A tryptophan on a largely helical face of the target, a saccharopine dehydrogenase family protein from Bacillales, sits among nonpolar side chains, arginines and lysines. A 67-residue minibinder lays three strands across this face. All structures and binding effects here are computed, and none are measured.

Target: MMKQGIVVVGGYGQVGQVVCHELAKFFPGNVYAAGRSYEKAKRFSDDQGGRVLPLQMDINEGIPEDFFQDVSLVVMCLDLRDTGFVQACIDHQVDYVDITADYSVIAGIEKLSPAGSTVVLSVGLAPGLTNMLAKQGKQRLDTARLADIYVLLGLGEAHGRAAIEWTIDNLAADFSVLEYGRKRQVASFTEGKKTRFPAPFGQRTAYRFNFSDQHVIPRTLDIPSVSTRLCFDSPLVTRTAAGLKRAGGLGWLERPSIRNKAVDLMESWRWGSENFAAKVDVWGEKDGRQTIYQGSVCGVREGYVTGRVAAYVAEKLARERQPFGVFHSEKLFQPAELFMELEDVITLEERIIDIESHEEKGGMAR

Starting binder: MRETIRFLDYDEETGKYQVWAFTVDENGDDVTFSLDLLVSTNDKEELAELLGVSEDELEKLIEAVRQ

Modelled complex:
Amino acid sequence: MMKQGIVVVGGYGQVGQVVCHELAKFFPGNVYAAGRSYEKAKRFSDDQGGRVLPLQMDINEGIPEDFFQDVSLVVMCLDLRDTGFVQACIDHQVDYVDITADYSVIAGIEKLSPAGSTVVLSVGLAPGLTNMLAKQGKQRLDTARLADIYVLLGLGEAHGRAAIEWTIDNLAADFSVLEYGRKRQVASFTEGKKTRFPAPFGQRTAYRFNFSDQHVIPRTLDIPSVSTRLCFDSPLVTRTAAGLKRAGGLGWLERPSIRNKAVDLMESWRWGSENFAAKVDVWGEKDGRQTIYQGSVCGVREGYVTGRVAAYVAEKLARERQPFGVFHSEKLFQPAELFMELEDVITLEERIIDIESHEEKGGMAR
Amino acid sequence: MRETIRFLDYDEETGKYQVWAFTVDENGDDVTFSLDLLVSTNDKEELAELLGVSEDELEKLIEAVRQ
Repeated sequence: MMKQGIVVVGGYGQVGQVVCHELAKFFPGNVYAAGRSYEKAKRFSDDQGGRVLPLQMDINEGIPEDFFQDVSLVVMCLDLRDTGFVQACIDHQVDYVDITADYSVIAGIEKLSPAGSTVVLSVGLAPGLTNMLAKQGKQRLDTARLADIYVLLGLGEAHGRAAIEWTIDNLAADFSVLEYGRKRQVASFTEGKKTRFPAPFGQRTAYRFNFSDQHVIPRTLDIPSVSTRLCFDSPLVTRTAAGLKRAGGLGWLERPSIRNKAVDLMESWRWGSENFAAKVDVWGEKDGRQTIYQGSVCGVREGYVTGRVAAYVAEKLARERQPFGVFHSEKLFQPAELFMELEDVITLEERIIDIESHEEKGGMAR
Repeated sequence: MRETIRFLDYDEETGKYQVWAFTVDENGDDVTFSLDLLVSTNDKEELAELLGVSEDELEKLIEAVRQ
């Protein structure tokens, strides 16, 4: 009997619902929406006409003895505390996809030795599509020495409470990056840099933030300096967070009542937008000339797009044997194919500028 | 508990610096936030006084908000 079950952990959450829905188009009756509440999983299953099956499980309470008997692939849409579940997937030759942006989790998974399974990380917008844009830039240049990544996140539409908590918890944190192979300490939400996003956003200032792509891309794409910056769709919220960081006010988030109120406020913010954008500038050389690749994606419902990316990766794993090991998505998949898959939900813009012939007009046109 | 932090910003439309006050009012599990504009000016003495910083500290903050 061939293993065919695809389990989406967090499957009735914002991202997990999208993953389940997309996979059920190809694997009806073999996709499970897994989570702590059977009632929520069942409600979602009924909404999908039974093409997605409910599964009760709590990743933090141990794994059912017979869970792996008929499972070939797990898509993780919840935050992990440790790598125990991933190790269990590996031990049972179950493929694994994780949408996490948290580099501490990614680094833990990377240390595992998955003989007999494929583990895919960097699946989503950032990391994920930003890694793919960087790969496009690397492929278009003869050399790539530096990449600047900019992420704009809307404050409307629920992004899932876990994603909001992660963002809030990381505003005050410091982190280390490698620049040209040397460690450097970075304070979150400092080192602002102006950039121009595609319409309708225009010029924004974004601030350093601990997305995992800046840690991963140097070694997956051999780009020695990678920096990721974040801004929100509200310039006021972005400037306030940065001002508070400079003045020491983000230390308040260490108090649970204040932190929880900030999370509640962001979760309930109805005047924000559902918009997102990501932009990657890759600096290097082409034909002996200083050159920059600029690639951007924009759209609405970042969580939906993340789910679409995860479903694409999961489908590829379910249909075709990939090499065994732990991979970031840019090592296994081609940007052009993924961007084509997403053409109904993102707008991709790319350009290449010969810096030596570029006119000095005070920034980017368009 | 009720705490206020003041911070500097720059308004490119007016060409003036701003001092904002962000207040957290925590009473048990009741938490409220408020944000108030205190001044919009290029008078560095006024800015430094309202922020409670030295002239040297103000110059560093000015550099940071101008980017």

The binder's Glu3, Ile5, Phe22 and Val24 gather around that tryptophan, target Trp252. Each trial alters the incumbent, the best design so far.

With E26D, predicted binding comes out stronger than for the starting design. On the binder's second strand, Glu26 reaches target Arg255, Ser257 and Ile258, while the shorter aspartate keeps only the Ser257 hydrogen bond. Binder Val31 gains a backbone hydrogen bond to target Lys261, so the neighboring strand may settle better. The change carries forward.

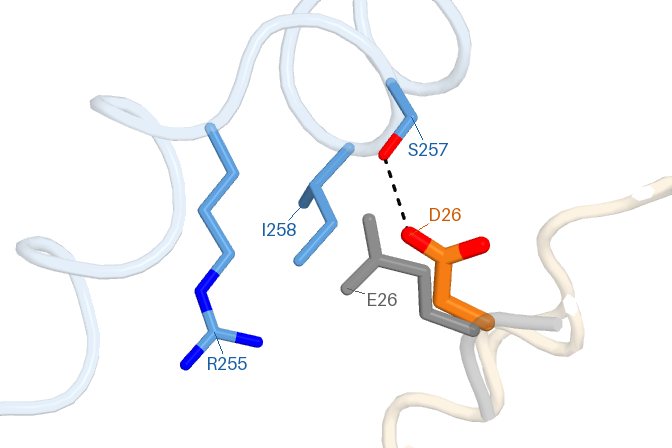
E26D beside target Arg255, Ser257 and Ile258, with the old side chain gray, the new one orange and the target's residues blue. Throughout, dashed lines are the polar contacts of just the one model drawn; only those that persist from model to model count as bonds in the text.

The likely effect of D9R is that binding gets much weaker. Asp9, on the binder's first strand, forms a salt bridge with target Arg239, and the variant has no reliable placement. Two facing positive charges presumably repel.

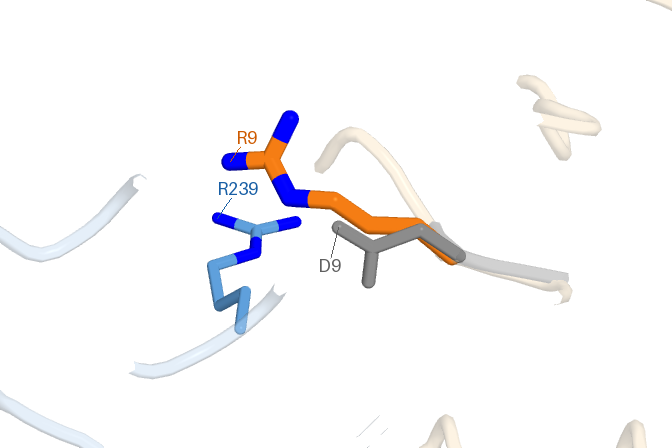
D9R near target Arg239, with the variant laid onto the earlier design's pose.

According to the prediction, the D36T variant binds about as well as the incumbent. Neither aspartate nor threonine at this third-strand position holds a steady contact with the target. Asp36 stays.

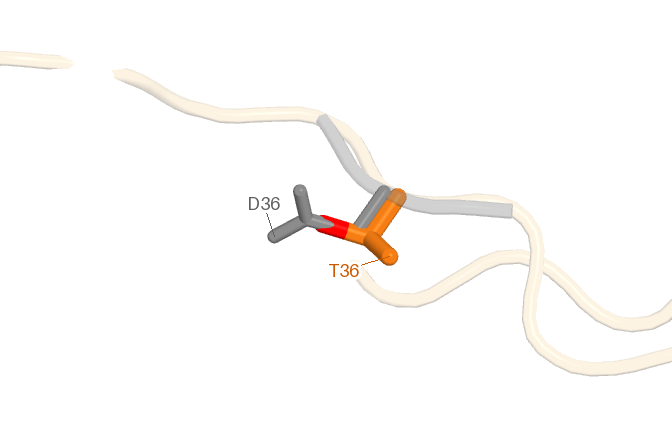
D36T, with no target residue close enough to draw.

Flagging D9L: probably looser than the incumbent. Leucine rests against target Arg239 but cannot pair with its charge. Binder Leu35 gains contact with target Thr240, while Ile5 loses target Leu244 and Val31 loses its backbone hydrogen bond. Even without repulsion, giving up the salt bridge appears costly.

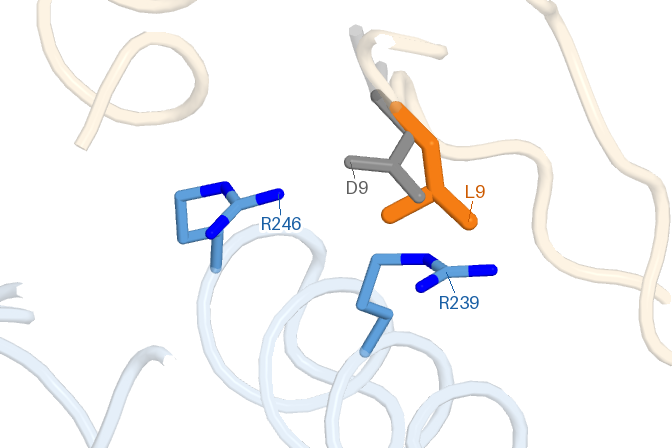
D9L beside target Arg239 and Arg246.

The modelled interaction made by the D26E+N27S+E57K variant loses considerable strength against the incumbent. Binder Glu26 recovers its original contacts, and Val31 loses its hydrogen bond to target Lys261. This reverses the first trial, but the loop and helix changes at 27 and 57, neither in steady contact, may also contribute.

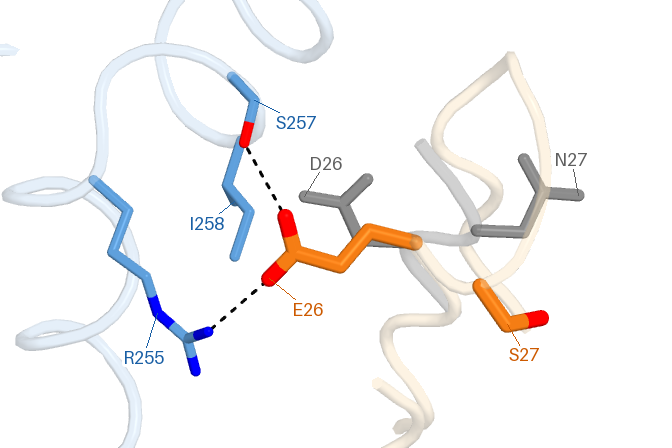
D26E and N27S, with target Arg255, Ser257 and Ile258.

With T4M+I5N+A64Y, predicted binding comes out far weaker than for the incumbent. Binder Ile5 covers target Leu244, Gly249 and Trp252, whereas polar asparagine keeps only Trp252. Position 4 still just brushes that ring. The new helix tyrosine leans on target Arg246, which loses its hydrogen bond to the backbone of binder Leu8. Either loss could matter.

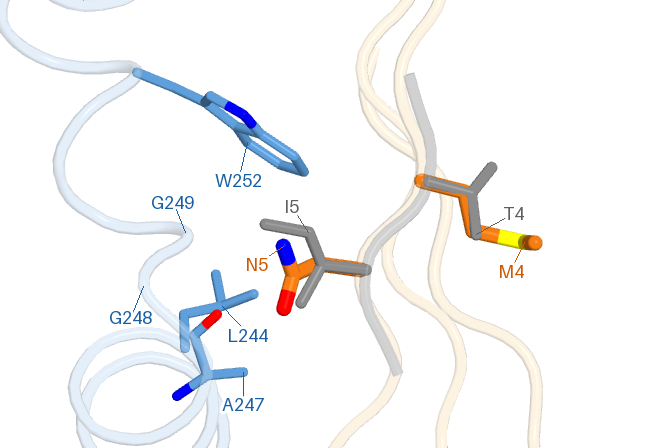
I5N and T4M near target Leu244, Gly249 and Trp252.

The likely effect of Q18L+D25E+D36T is that binding gets stronger. None of these strand positions touches the target steadily before or after, but binder Trp20 now packs against target Leu236. The benefit may be indirect, through the shape of the sheet. D36T alone was neutral, and no single change can be credited. All three carry forward.

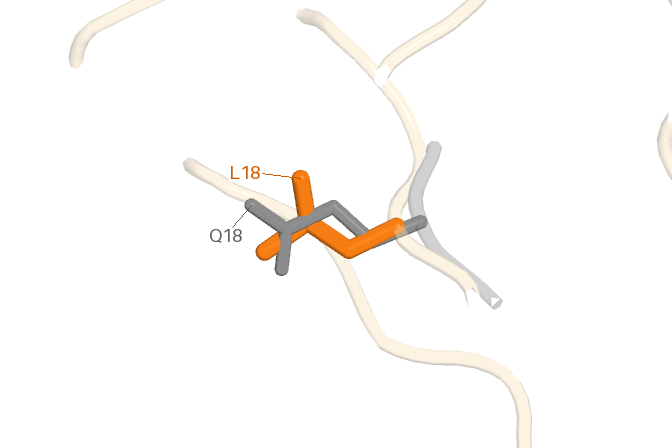
Q18L, with no target residue near enough to draw.

According to the prediction, the F22W+L61I+R66M variant binds worse than the incumbent. Tryptophan on the binder's second strand meets the same target residues as Phe22: Thr240, Leu244 and Trp252. Helix positions 61 and 66 still only graze target Arg246 and Lys194, respectively. The contacts leave the decline unexplained.

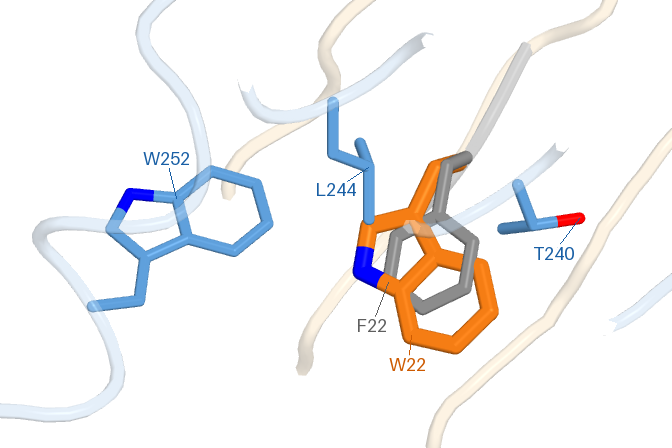
F22W against target Thr240, Leu244 and Trp252.

Flagging L8A+V31E+Q67R: probably much looser than the incumbent. No dependable pose emerges. In the incumbent, the backbone of Leu8 bonds to target Arg246, Val31 rests on target Ser257, Ile258 and Lys261, and the terminal Gln67 touches target Glu191 and bonds to the Gly192 backbone. Placing a charge against Ile258 is one plausible cause among several.

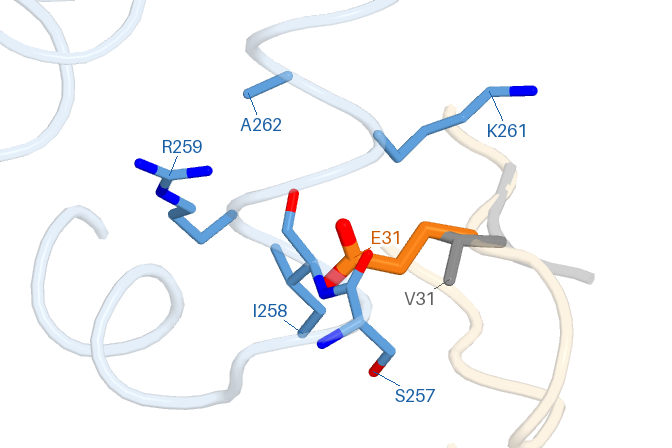
V31E near target Ser257, Ile258 and Lys261, with the variant laid onto the earlier design's pose.

The modelled interaction made by the V24I+D26S+V31D variant loses a great deal of strength against the incumbent. Binder Ile24 keeps valine's contacts with target Trp252 and Ile258. Asp26, which in this incumbent reaches both target Arg255 and Ser257, becomes a serine holding neither, and Asp31 retains only target Lys261. The binder shifts, and its Met1, Trp20 and Phe22 lose contacts. Polar anchoring and nonpolar cover disappear together, so their costs cannot be separated.

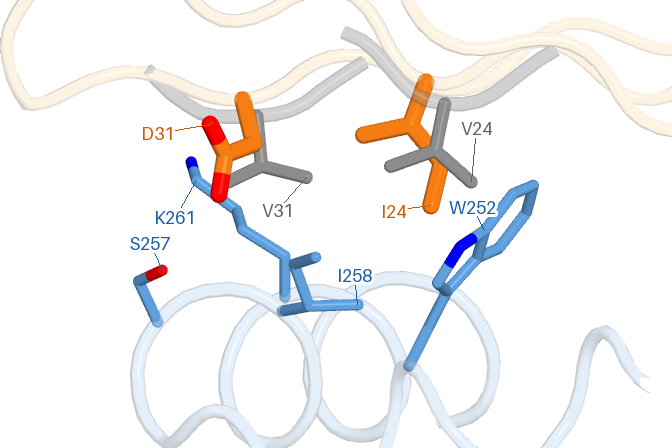
V31D and V24I beside target Trp252, Ser257, Ile258 and Lys261.

With I5E, predicted binding comes out far weaker than for the incumbent. Binder Ile5 by now packs only against target Trp252. Glutamate keeps that contact and adds target Ala247, while binder Trp20 leaves target Leu236. A carboxylate probably pays heavily for shedding water in this nonpolar spot, consistent with the earlier variant carrying asparagine.

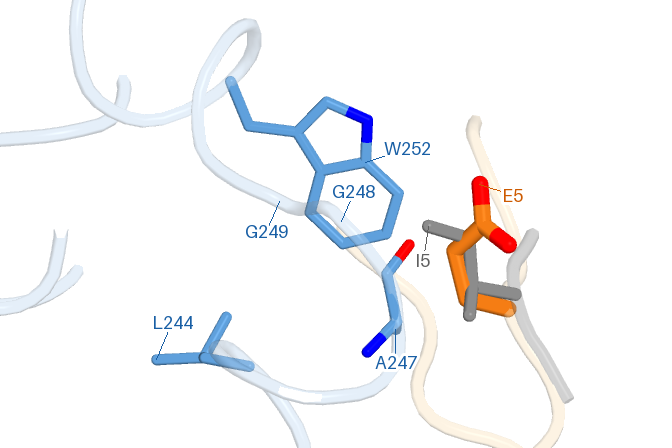
I5E among target Leu244, Ala247, Gly249 and Trp252.

The likely effect of D30E is that binding gets neither stronger nor weaker. Asp30, in a binder loop, only skims target Lys261, and glutamate makes no steady contact, so little seems at stake. Asp30 stays.

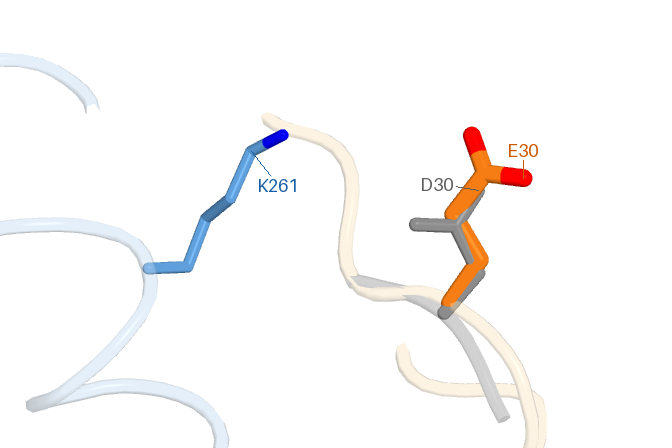
D30E near target Lys261.

According to the prediction, the D26Q variant binds much like the incumbent. Glutamine keeps the hydrogen bond to target Ser257 but drops the salt bridge to Arg255. That arginine loses binder Met1 and pairs with binder Glu3, which may compensate. Charge at 26 looks dispensable, though Asp26 stays.

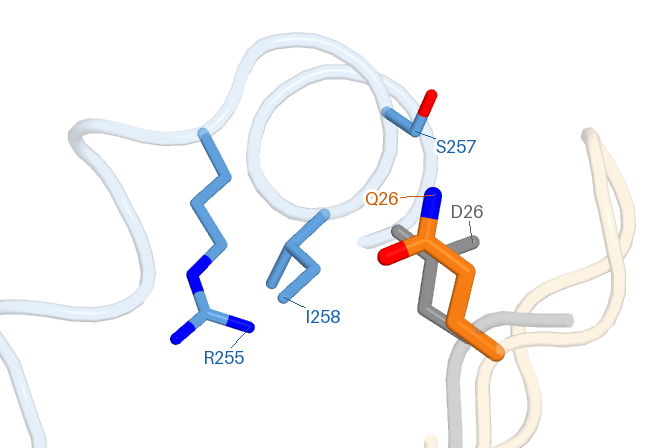
D26Q beside target Arg255, Ser257 and Ile258.

Flagging E3R: probably much looser than the incumbent. Glu3, on the binder's first strand, packs against target Trp252 and hydrogen bonds to it. Arginine hardly reaches the ring, and binder Phe22 loses target Thr240. Glutamate can accept a bond from the indole NH and arginine cannot, which likely explains part of the loss.

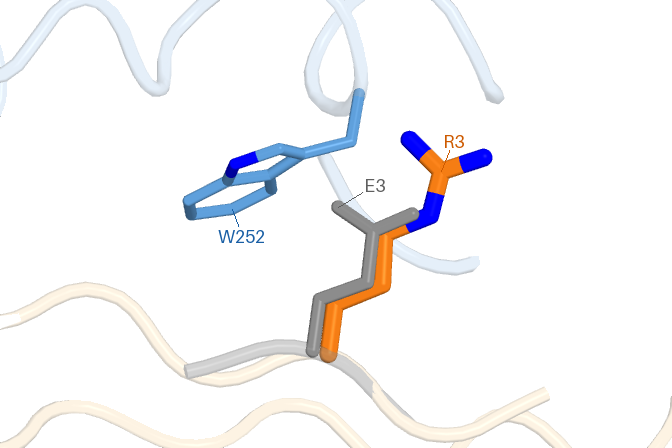
E3R beside target Trp252.

The modelled interaction made by the D9E+E12W+F33V variant loses much strength against the incumbent. Binder Glu9 preserves the salt bridge to target Arg239, but Trp12 replaces the one to target Lys194 with simple packing. On the third strand, Phe33 covers target Ile258, Lys261, Ala262 and Leu265, while valine only grazes Leu265 and Trp271. The pose moves, and binder Trp20 and Val31 lose contacts. Uncovering that patch is a likely contributor, though it is not tested alone.

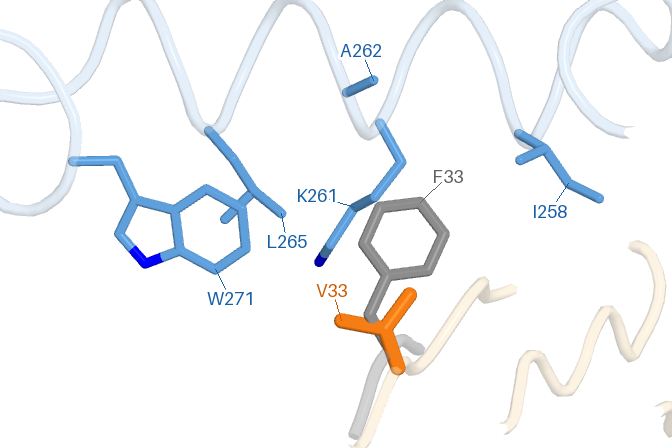
F33V facing target Ile258, Lys261, Ala262, Leu265 and Trp271.

With I5L+F22L+F33Y, predicted binding comes out far weaker than for the incumbent. Binder Leu5 adds target Leu244 and Gly249, while Leu22 gives up target Thr240. Tyr33 keeps phenylalanine's contacts, adds target Trp271 and hydrogen bonds to the Ile258 backbone. Binder Met1 and Leu61 also gain contacts. These gains do not explain the result, although losing the ring at 22 or burying a hydroxyl at 33 might.

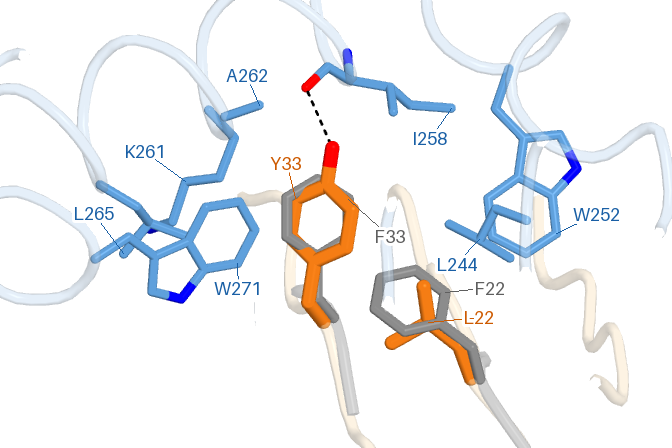
F33Y and F22L with target Leu244, Trp252, Ile258, Leu265 and Trp271.

The likely effect of E12D is that binding stays about the same. Either acid in this binder loop forms the salt bridge to target Lys194, suggesting that length matters little here. Glu12 stays.

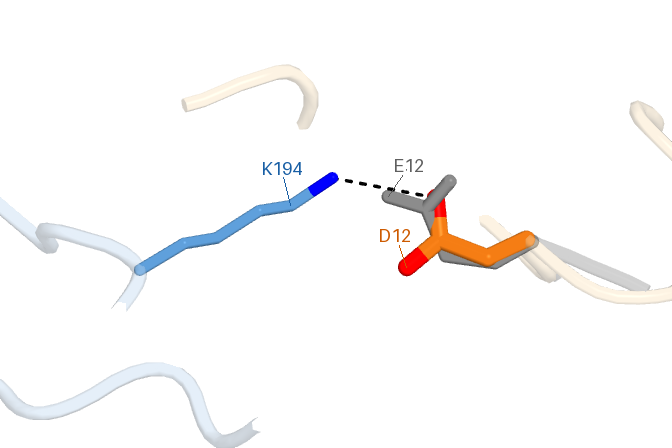
E12D beside target Lys194.

The best design overall is the one from the seventh trial, carrying Q18L+D25E+E26D+D36T. It is predicted to bind far better than the start, with a confidently modelled interface.

Final binder: MRETIRFLDYDEETGKYLVWAFTVEDNGDDVTFSLTLLVSTNDKEELAELLGVSEDELEKLIEAVRQ

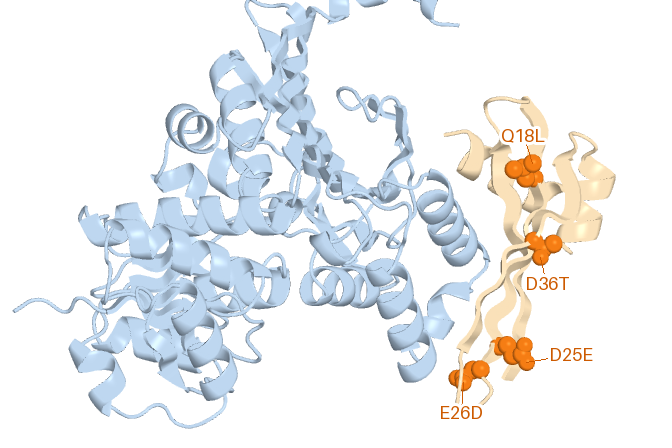
The final complex, target pale blue and binder pale orange, with side chains that differ from the start as orange spheres.

The predictions favor a nonpolar sheet face over the target's helices. Binder Ile5, Phe22 and Val24 surround target Trp252, Phe7 and Phe22 cover target Thr240 and Leu244, Val31 and Phe33 cover the stretch around target Ile258, and Trp20 and Leu35 meet target Leu236. Around this core they favor acids: Glu3 for target Trp252, Asp9 for target Arg239, and either acid at 12 for target Lys194. At binder position 26, aspartate or glutamine does well, each bonding to target Ser257.

The predictions argue against arginine at binder positions 3 and 9, leucine at 9 and glutamate at 5. More tentatively, since those changes come in groups, they disfavor acids at 31 and replacing the phenylalanines at 22 and 33, even where the replacement touches more of the target.